# A nanobody against molybdenum cofactor biosynthesis protein B

Target, molybdenum cofactor biosynthesis protein B: MGHLEHKEDAKANKPLNVYVVTLSDTRRENNDESGKYIRERLISFSHNVSGYSIIKDDKDLLEGLVVKICLPDVKLPIDAVIINGGTGVSFKDMTYETLRDIYDKELYGFGELFRSLSYKEIGSSSIMSRASAGIYNGKIIFSVPGSMNAVKLAMENIILGEIGHIYYEISKHLT

Starting nanobody, numbered sequentially along the chain: QVQLQESGGGLVQAGGSLRLSCAASGNRSGLNIMGWYRQAPGKEREFVAAIFRSGETVYADSVKGRFTISRDNAKNTVYLQMNSLKPEDTAVYYCASLVKNYWGQGTQVTVSS

Backbone model:
Amino acid sequence: MGHLEHKEDAKANKPLNVYVVTLSDTRRENNDESGKYIRERLISFSHNVSGYSIIKDDKDLLEGLVVKICLPDVKLPIDAVIINGGTGVSFKDMTYETLRDIYDKELYGFGELFRSLSYKEIGSSSIMSRASAGIYNGKIIFSVPGSMNAVKLAMENIILGEIGHIYYEISKHLT
Amino acid sequence: QVQLQESGGGLVQAGGSLRLSCAASGNRSGLNIMGWYRQAPGKEREFVAAIFRSGETVYADSVKGRFTISRDNAKNTVYLQMNSLKPEDTAVYYCASLVKNYWGQGTQVTVSS
């Protein structure tokens, strides 16, 4: 591997500042096992957990939080947001509708790959898992179901392996 | 769809004040967070201030203490009070819905030295 490839690999592997959001009407920090898993796995990949919030399943709260943490010129450095919860099809599940309205670019392949992998675990019921990802104000947003199995599937098979490369691609022409 | 119309721009001497207004009409979705951006010639558009329906505000460091954002939810109008203006504040100021990325046409602010 040449010096140029190492420079590109280093940029793609740089530590990122990640904000973790749990949507739940019931979870608190001491029992948010899915949120804990996400934070621990980010740290094990040498990323920084720059923030963590548990908010209720509420469109205005999610909108407010995501827009606020992704605003430019805030002091908290954020490169990515990982959101768990609210991705089903029930009346209370409005995470996708909220984020669809926020995304500058949606990464449709994330949801497709998540559901494809989920199919191996839960069969055709995977069509009801409305996981998504996108770019907003130069930041990466991932949205996954809140169950431990869904969080593990997304983190281990997609997010941890791709987050650095996605960040590199969205930022390479800005510097 | 939301339509945003700015007003209140103009020419002002350094140290002076201007008040910008942004009237929102049409579909009311996407008005939870409203804000102002500005773009100077040859520069990228930059964030200035945002206000939530709740009244919470956020400011860029470059304008903090000099600019005040406010809103009148009954009139669907957002205001930007700009005091102690400097030549570097010269830009086209855009009103925006920070959800759904709706933008106004912009209003020119020119601060002479």

All structures and binding changes here are computed predictions, not measurements.

## The CDR loops and the target helix

Problem: The first candidate changes A to G at position 50, F to D at 52 and L to K at 98. Binder A50 has no stable contact, F52 rests on target G64 and K68, and L98 touches target V67 and makes a backbone hydrogen bond to Y136. Does this strengthen predicted binding?

Solution: No, predicted binding gets far weaker, and the start remains the running best. No reliable complex emerges. Charging two hydrophobic contact residues is a plausible cause.

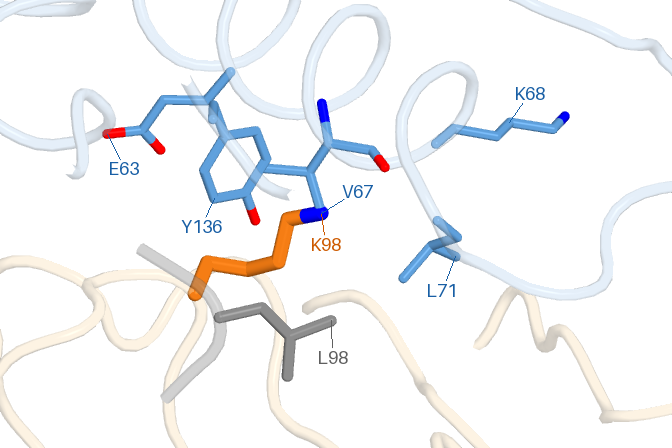
L to K at position 98, laid onto the starting pose, with the old side chain gray, the new one orange and target V67, L71 and Y136 blue. Dashes in these pictures mark polar contacts in a single prediction; the text follows the consensus of the predictions, so the two can differ.

Problem: This candidate changes I to R at position 33 and V to N at 99. Both old residues touch target E63; I33 also meets target V67, and V99 target D101. Is the prediction gain, loss or neutral?

Solution: A large predicted loss, so neither is kept. The binder cannot be placed with confidence, perhaps because these polar side chains disrupt close packing.

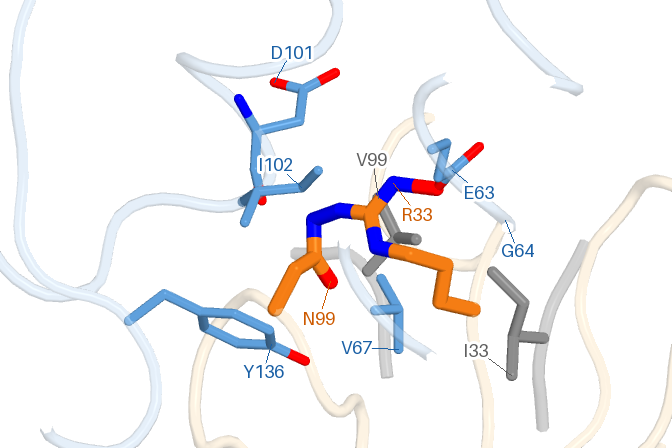
I to R at position 33 and V to N at 99, near target E63, V67 and D101.

Problem: Binder R53 has no lasting target contact. Would R to K at position 53 hurt predicted binding?

Solution: No, no real effect is expected, and the start is retained. Lysine finds no partner either, although binder F47 now touches target D73.

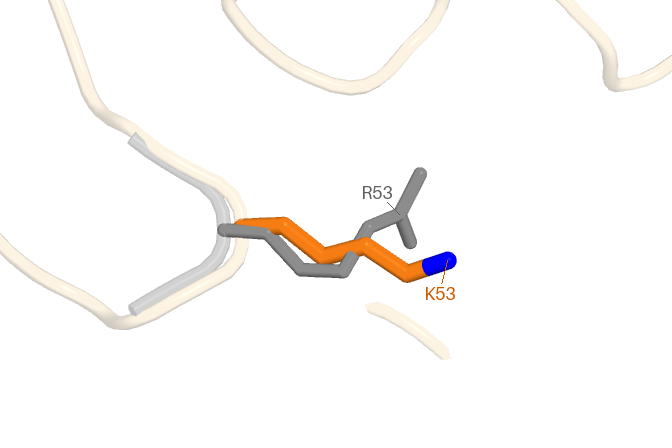
R to K at position 53, with no target residue near enough to draw.

Problem: This candidate changes S to R at position 29, R to K at 53 and N to H at 101. Of the old residues, only N101 engages the target, hydrogen bonding to D104. What happens to binding?

Solution: It is predicted to go up, making this the running best. Binder H101 keeps that bond and packs against target Y136, K53 forms a salt bridge with target D60, and F52 reaches target V67. These additions probably outweigh any repulsion where binder R29 meets target K59, but no replacement earns sole credit.

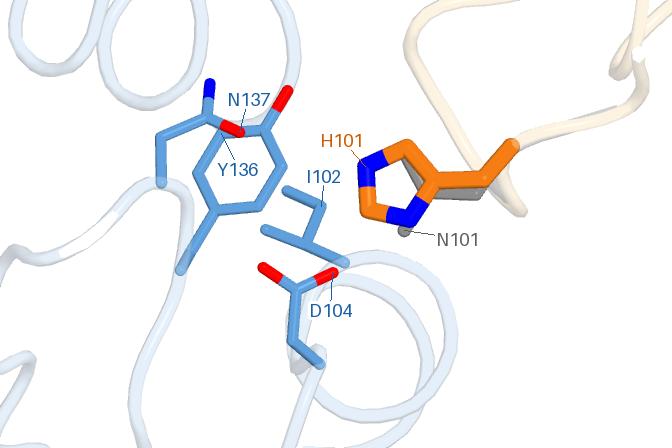
N to H at position 101, beside target D104 and Y136.

## Around target V67 and Y136

Problem: This candidate changes I to H at position 33 and F to H at 52. Binder I33 lies against target E63 and V67, and F52 against target G64, V67 and K68. Is it a stronger predicted binder?

Solution: No, it is predicted to be much weaker and is dropped. No dependable pose is found. Histidine may be too polar for the patch around target V67.

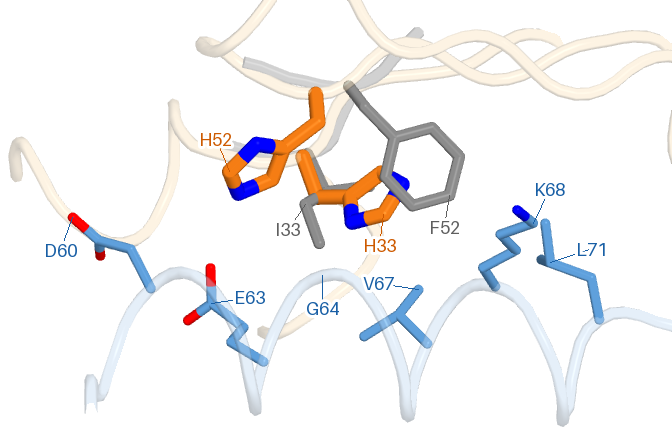
I to H at position 33 and F to H at 52, near target E63, V67 and K68.

Problem: Binder L98 contacts target V67 and has a backbone hydrogen bond to target Y136. Verdict on L to V at position 98?

Solution: Predicted to be detrimental, so leucine stays. Valine only grazes target V67, L71 and Y136. Binder N32 picks up target D60, but binder F52 loses target V67, K100 its packing against target D101, and H101 its bond to target D104. The shorter, beta-branched side chain probably fills this space poorly and unsettles its neighbours.

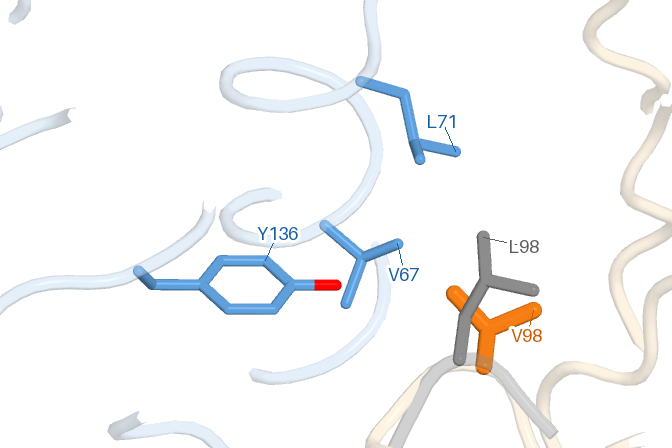
L to V at position 98, with target V67, L71 and Y136.

## The charged surroundings

Problem: This candidate changes F to D at position 52 and K to R at 100. Binder F52 covers target G64, V67 and K68, while K100 holds target D101 through packing, a salt bridge and a backbone hydrogen bond. Does this strengthen the modelled hold?

Solution: No, modelled binding gets far weaker, and both are discarded. Binder D52 pairs with target K68 and binder R100 still pairs with target D101, but binder K53 loses target D60. A salt bridge seems a poor substitute for the ring's broad packing.

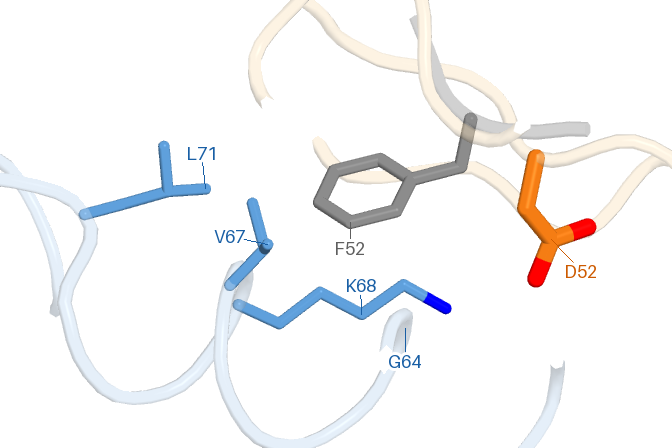
F to D at position 52, facing target G64, V67 and K68.

Problem: This candidate changes K to R at position 53 and H to N at 101. Binder K53 pairs with target D60, and H101 engages target D104 and Y136. Which label fits: gain, loss or neutral?

Solution: A predicted loss, so K53 and H101 stay. Binder R53 has no steady partner, N101 only brushes target D104, and F52 and V99 lose some packing. Since binder R29 remains, it seems insufficient to explain the earlier gain.

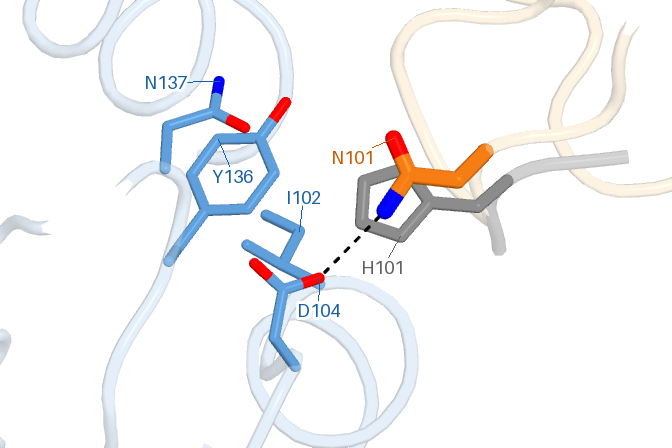
H to N at position 101, near target D104 and Y136.

Problem: This candidate changes V to N at position 58, V to I at 99 and K to R at 100. Binder V58 touches target L71, V99 meets target E63, D101 and I102, and K100 pairs with target D101. Would this hurt predicted binding?

Solution: No, little change is predicted, and the running best stands. Most contacts survive, apart from the packing against target I102 and the backbone bond at binder position 100. The new side chains apparently do similar jobs.

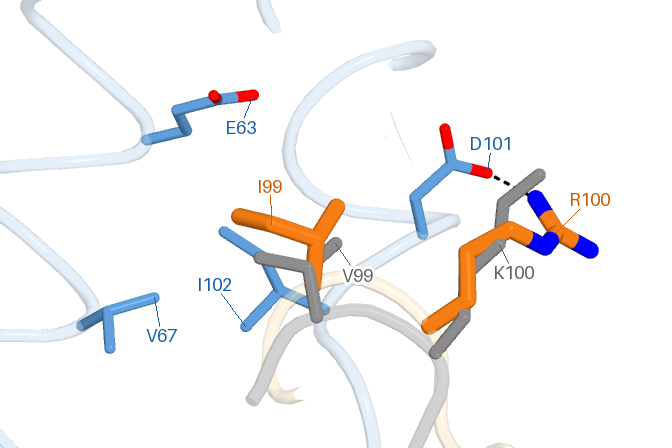
V to I at position 99 and K to R at 100, with target E63, D101 and I102.

Problem: This candidate changes R to Y at position 29, F to M at 52 and H to Y at 101. Binder R29 touches target K59, F52 covers target G64, V67 and K68, and H101 engages target D104 and Y136. What happens to binding?

Solution: It is expected to fall sharply, so none is kept. Binder Y29 has no stable contact, M52 retains only target K68, and Y101 only target Y136. The salt bridge to target D60 also goes. Thinner packing and lost polar bonds probably both contribute.

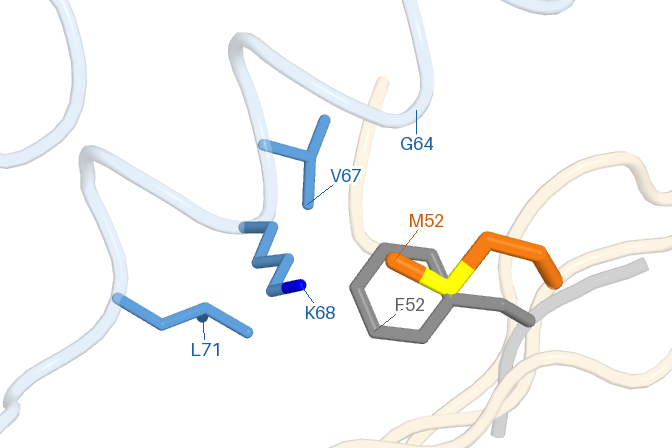
F to M at position 52, beside target G64, V67 and K68.

## The flanks at target D73 and D101

Problem: Binder V58 leans on target L71. Does V to K at position 58 make a stronger predicted binder?

Solution: Yes, it is predicted to be stronger and becomes the running best. Lysine still touches target L71, packs and forms a salt bridge with D73, and hydrogen bonds to the backbone of K68, though binder E56 loses its packing against K68. Lysine's hydrocarbon stem likely stands in for valine while its charged tip reaches new partners.

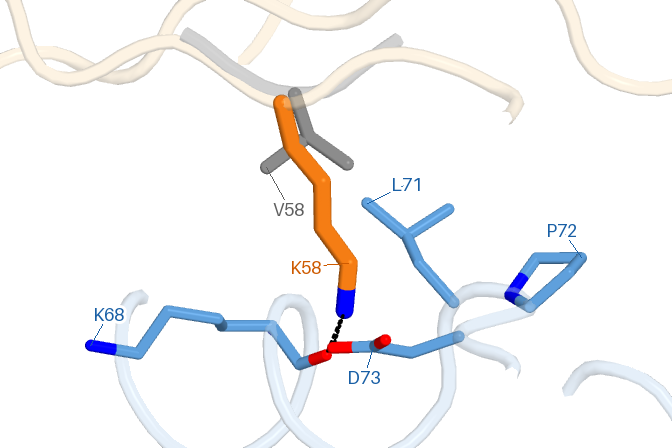
V to K at position 58, with target K68, L71 and D73.

Problem: This candidate changes G to F at position 30 and K to R at 100. Binder G30 has no lasting contact, while K100 holds target D101 by side chain and backbone. Verdict?

Solution: Predicted to be beneficial, and both join the running best. Binder F30 packs against target D101, and binder R29 leaves target K59 and D60 to pair with D101, close to the like-charged target R100. The binder's own R100 only skims the surface. The new CDR1 contacts may explain the gain, though neither replacement is tested alone.

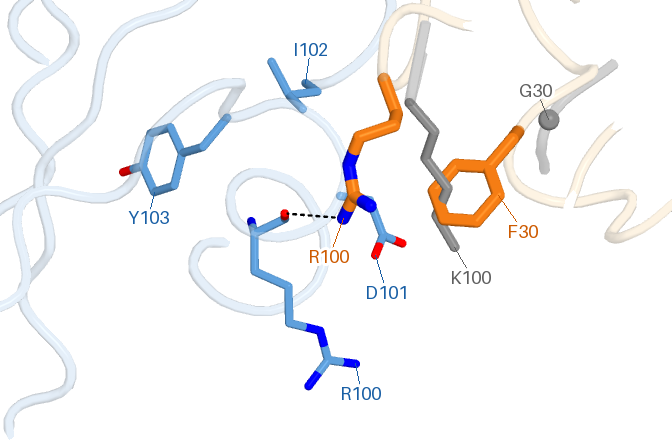
G to F at position 30 and K to R at 100, near target R100, D101 and I102.

## The helix face at target E63 and K68

Problem: This candidate changes I to F at position 33 and H to Q at 101. Binder I33 touches target E63 and V67, while H101 bonds to target D104 and rests on Y136 and N137. Does this strengthen predicted binding?

Solution: No, predicted binding gets weaker, and neither is kept. Binder F33 adds target G64, but Q101 merely grazes target N137. Binder F30 loses target D101, and N32 its hydrogen bond to target E63. Either the added bulk or the missing histidine could be responsible.

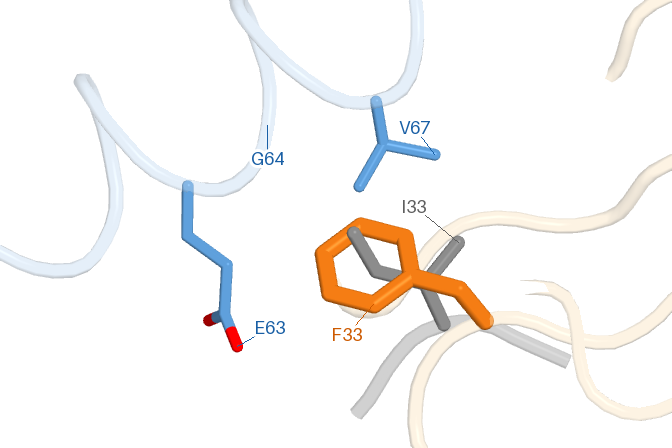
I to F at position 33, against target E63, G64 and V67.

Problem: This candidate changes F to N at position 52, E to V at 56 and R to S at 100. Binder F52 covers target G64, V67, K68 and L71, E56 pairs with target K68, and binder R100 lightly touches target residues 100 to 103. Gain, loss or neutral?

Solution: A large predicted loss, leaving the running best unchanged. No convincing complex is modelled. Removing both the ring and the acid beside target K68 may be too costly.

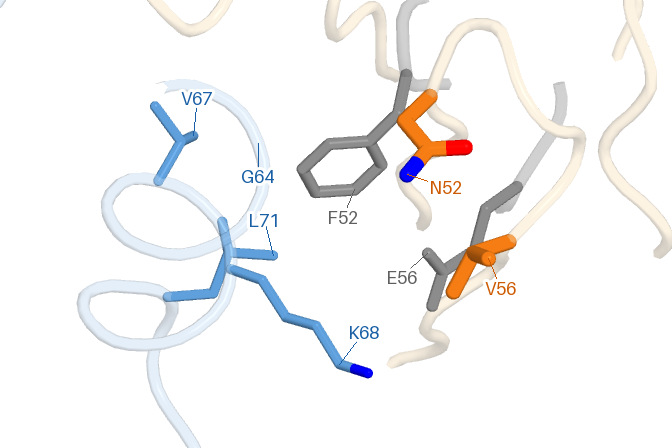
F to N at position 52 and E to V at 56, near target V67, K68 and L71.

Problem: This candidate changes R to K at position 29 and I to E at 33. Binder R29 pairs with target D101 near target R100, and I33 touches target E63 and V67. Would this hurt predicted binding?

Solution: No, it is actually predicted to help, and both enter the running best. Binder K29 keeps the salt bridge without the nearby like charge. Binder E33 preserves the packing, although target E63 is also negative. Binder V99 gains target I102, while N32 and F52 lose packing against target E63 and L71, respectively. Reduced repulsion at position 29 may help, but the contacts do not fully explain the gain.

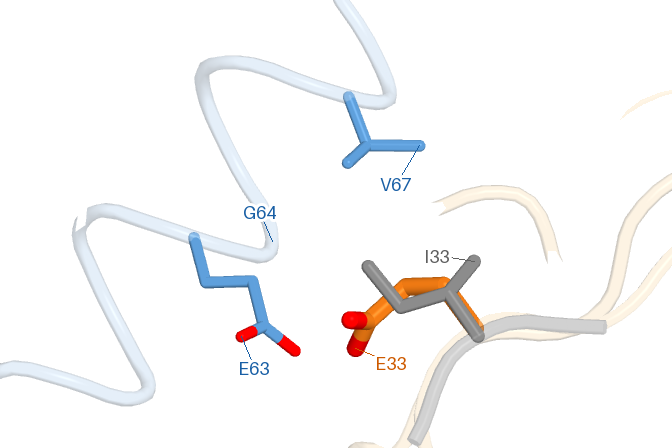
I to E at position 33, beside target E63, G64 and V67.

Problem: This candidate changes F to H at position 52, K to P at 58 and R to H at 100. Binder F52 covers target G64, V67 and K68, K58 engages target K68 and D73, and binder R100 now pairs with target D101. What happens to binding?

Solution: It is predicted to drop steeply, so none is kept. The pose is too uncertain to read. The replacements probably sacrifice hydrophobic packing and salt bridges, and proline may distort the backbone.

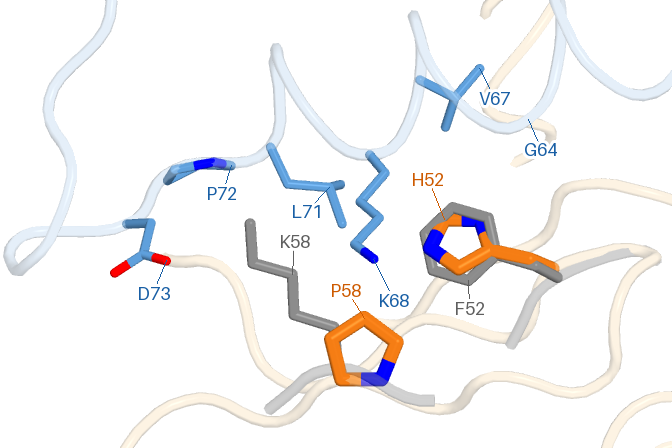
F to H at position 52 and K to P at 58, with target V67, K68 and D73.

## The whole interface

The best design overall changes S to K at position 29, G to F at 30, I to E at 33, R to K at 53, V to K at 58, K to R at 100 and N to H at 101. It is predicted to bind far better than the start, with a confidently modelled interface.

Final sequence: QVQLQESGGGLVQAGGSLRLSCAASGNRKFLNEMGWYRQAPGKEREFVAAIFKSGETKYADSVKGRFTISRDNAKNTVYLQMNSLKPEDTAVYYCASLVRHYWGQGTQVTVSS

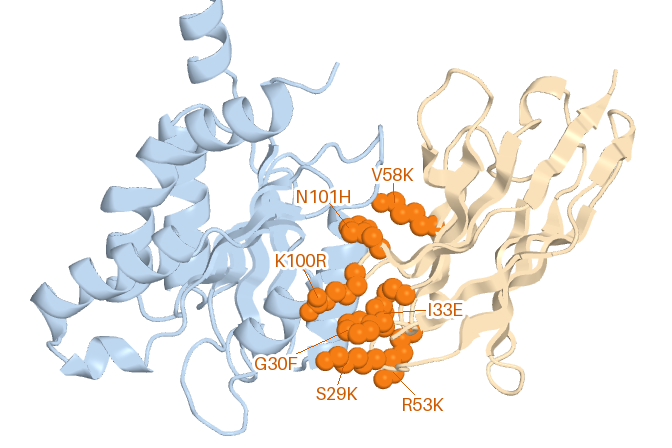
The final complex, with the target pale blue, the binder pale orange and side chains that differ from the start as orange spheres.

The predictions favor a hydrophobic centre, with binder F52 over target G64, V67 and K68, L98 against target V67, and V99 reaching target I102. Framework F47, never varied, rests on target L71 and P72.

Around that centre, they favor complementary charges: binder K58 for target D73, K53 for target D60, K29 and R100 for target D101, and E56 for target K68. Only K58 shows a predicted gain on its own. Rings appear to suit the edges, with binder F30 on target D101 and H101 combining packing against target Y136 with hydrogen bonds to D104 and N137.

The predictions argue against shortening binder L98 or replacing F52. Every candidate lacking F52 fares far worse, although each carries other replacements too. With the same caveat, they disfavor giving up H101 or putting arginine or a ring at position 33, where isoleucine and glutamate are both accommodated.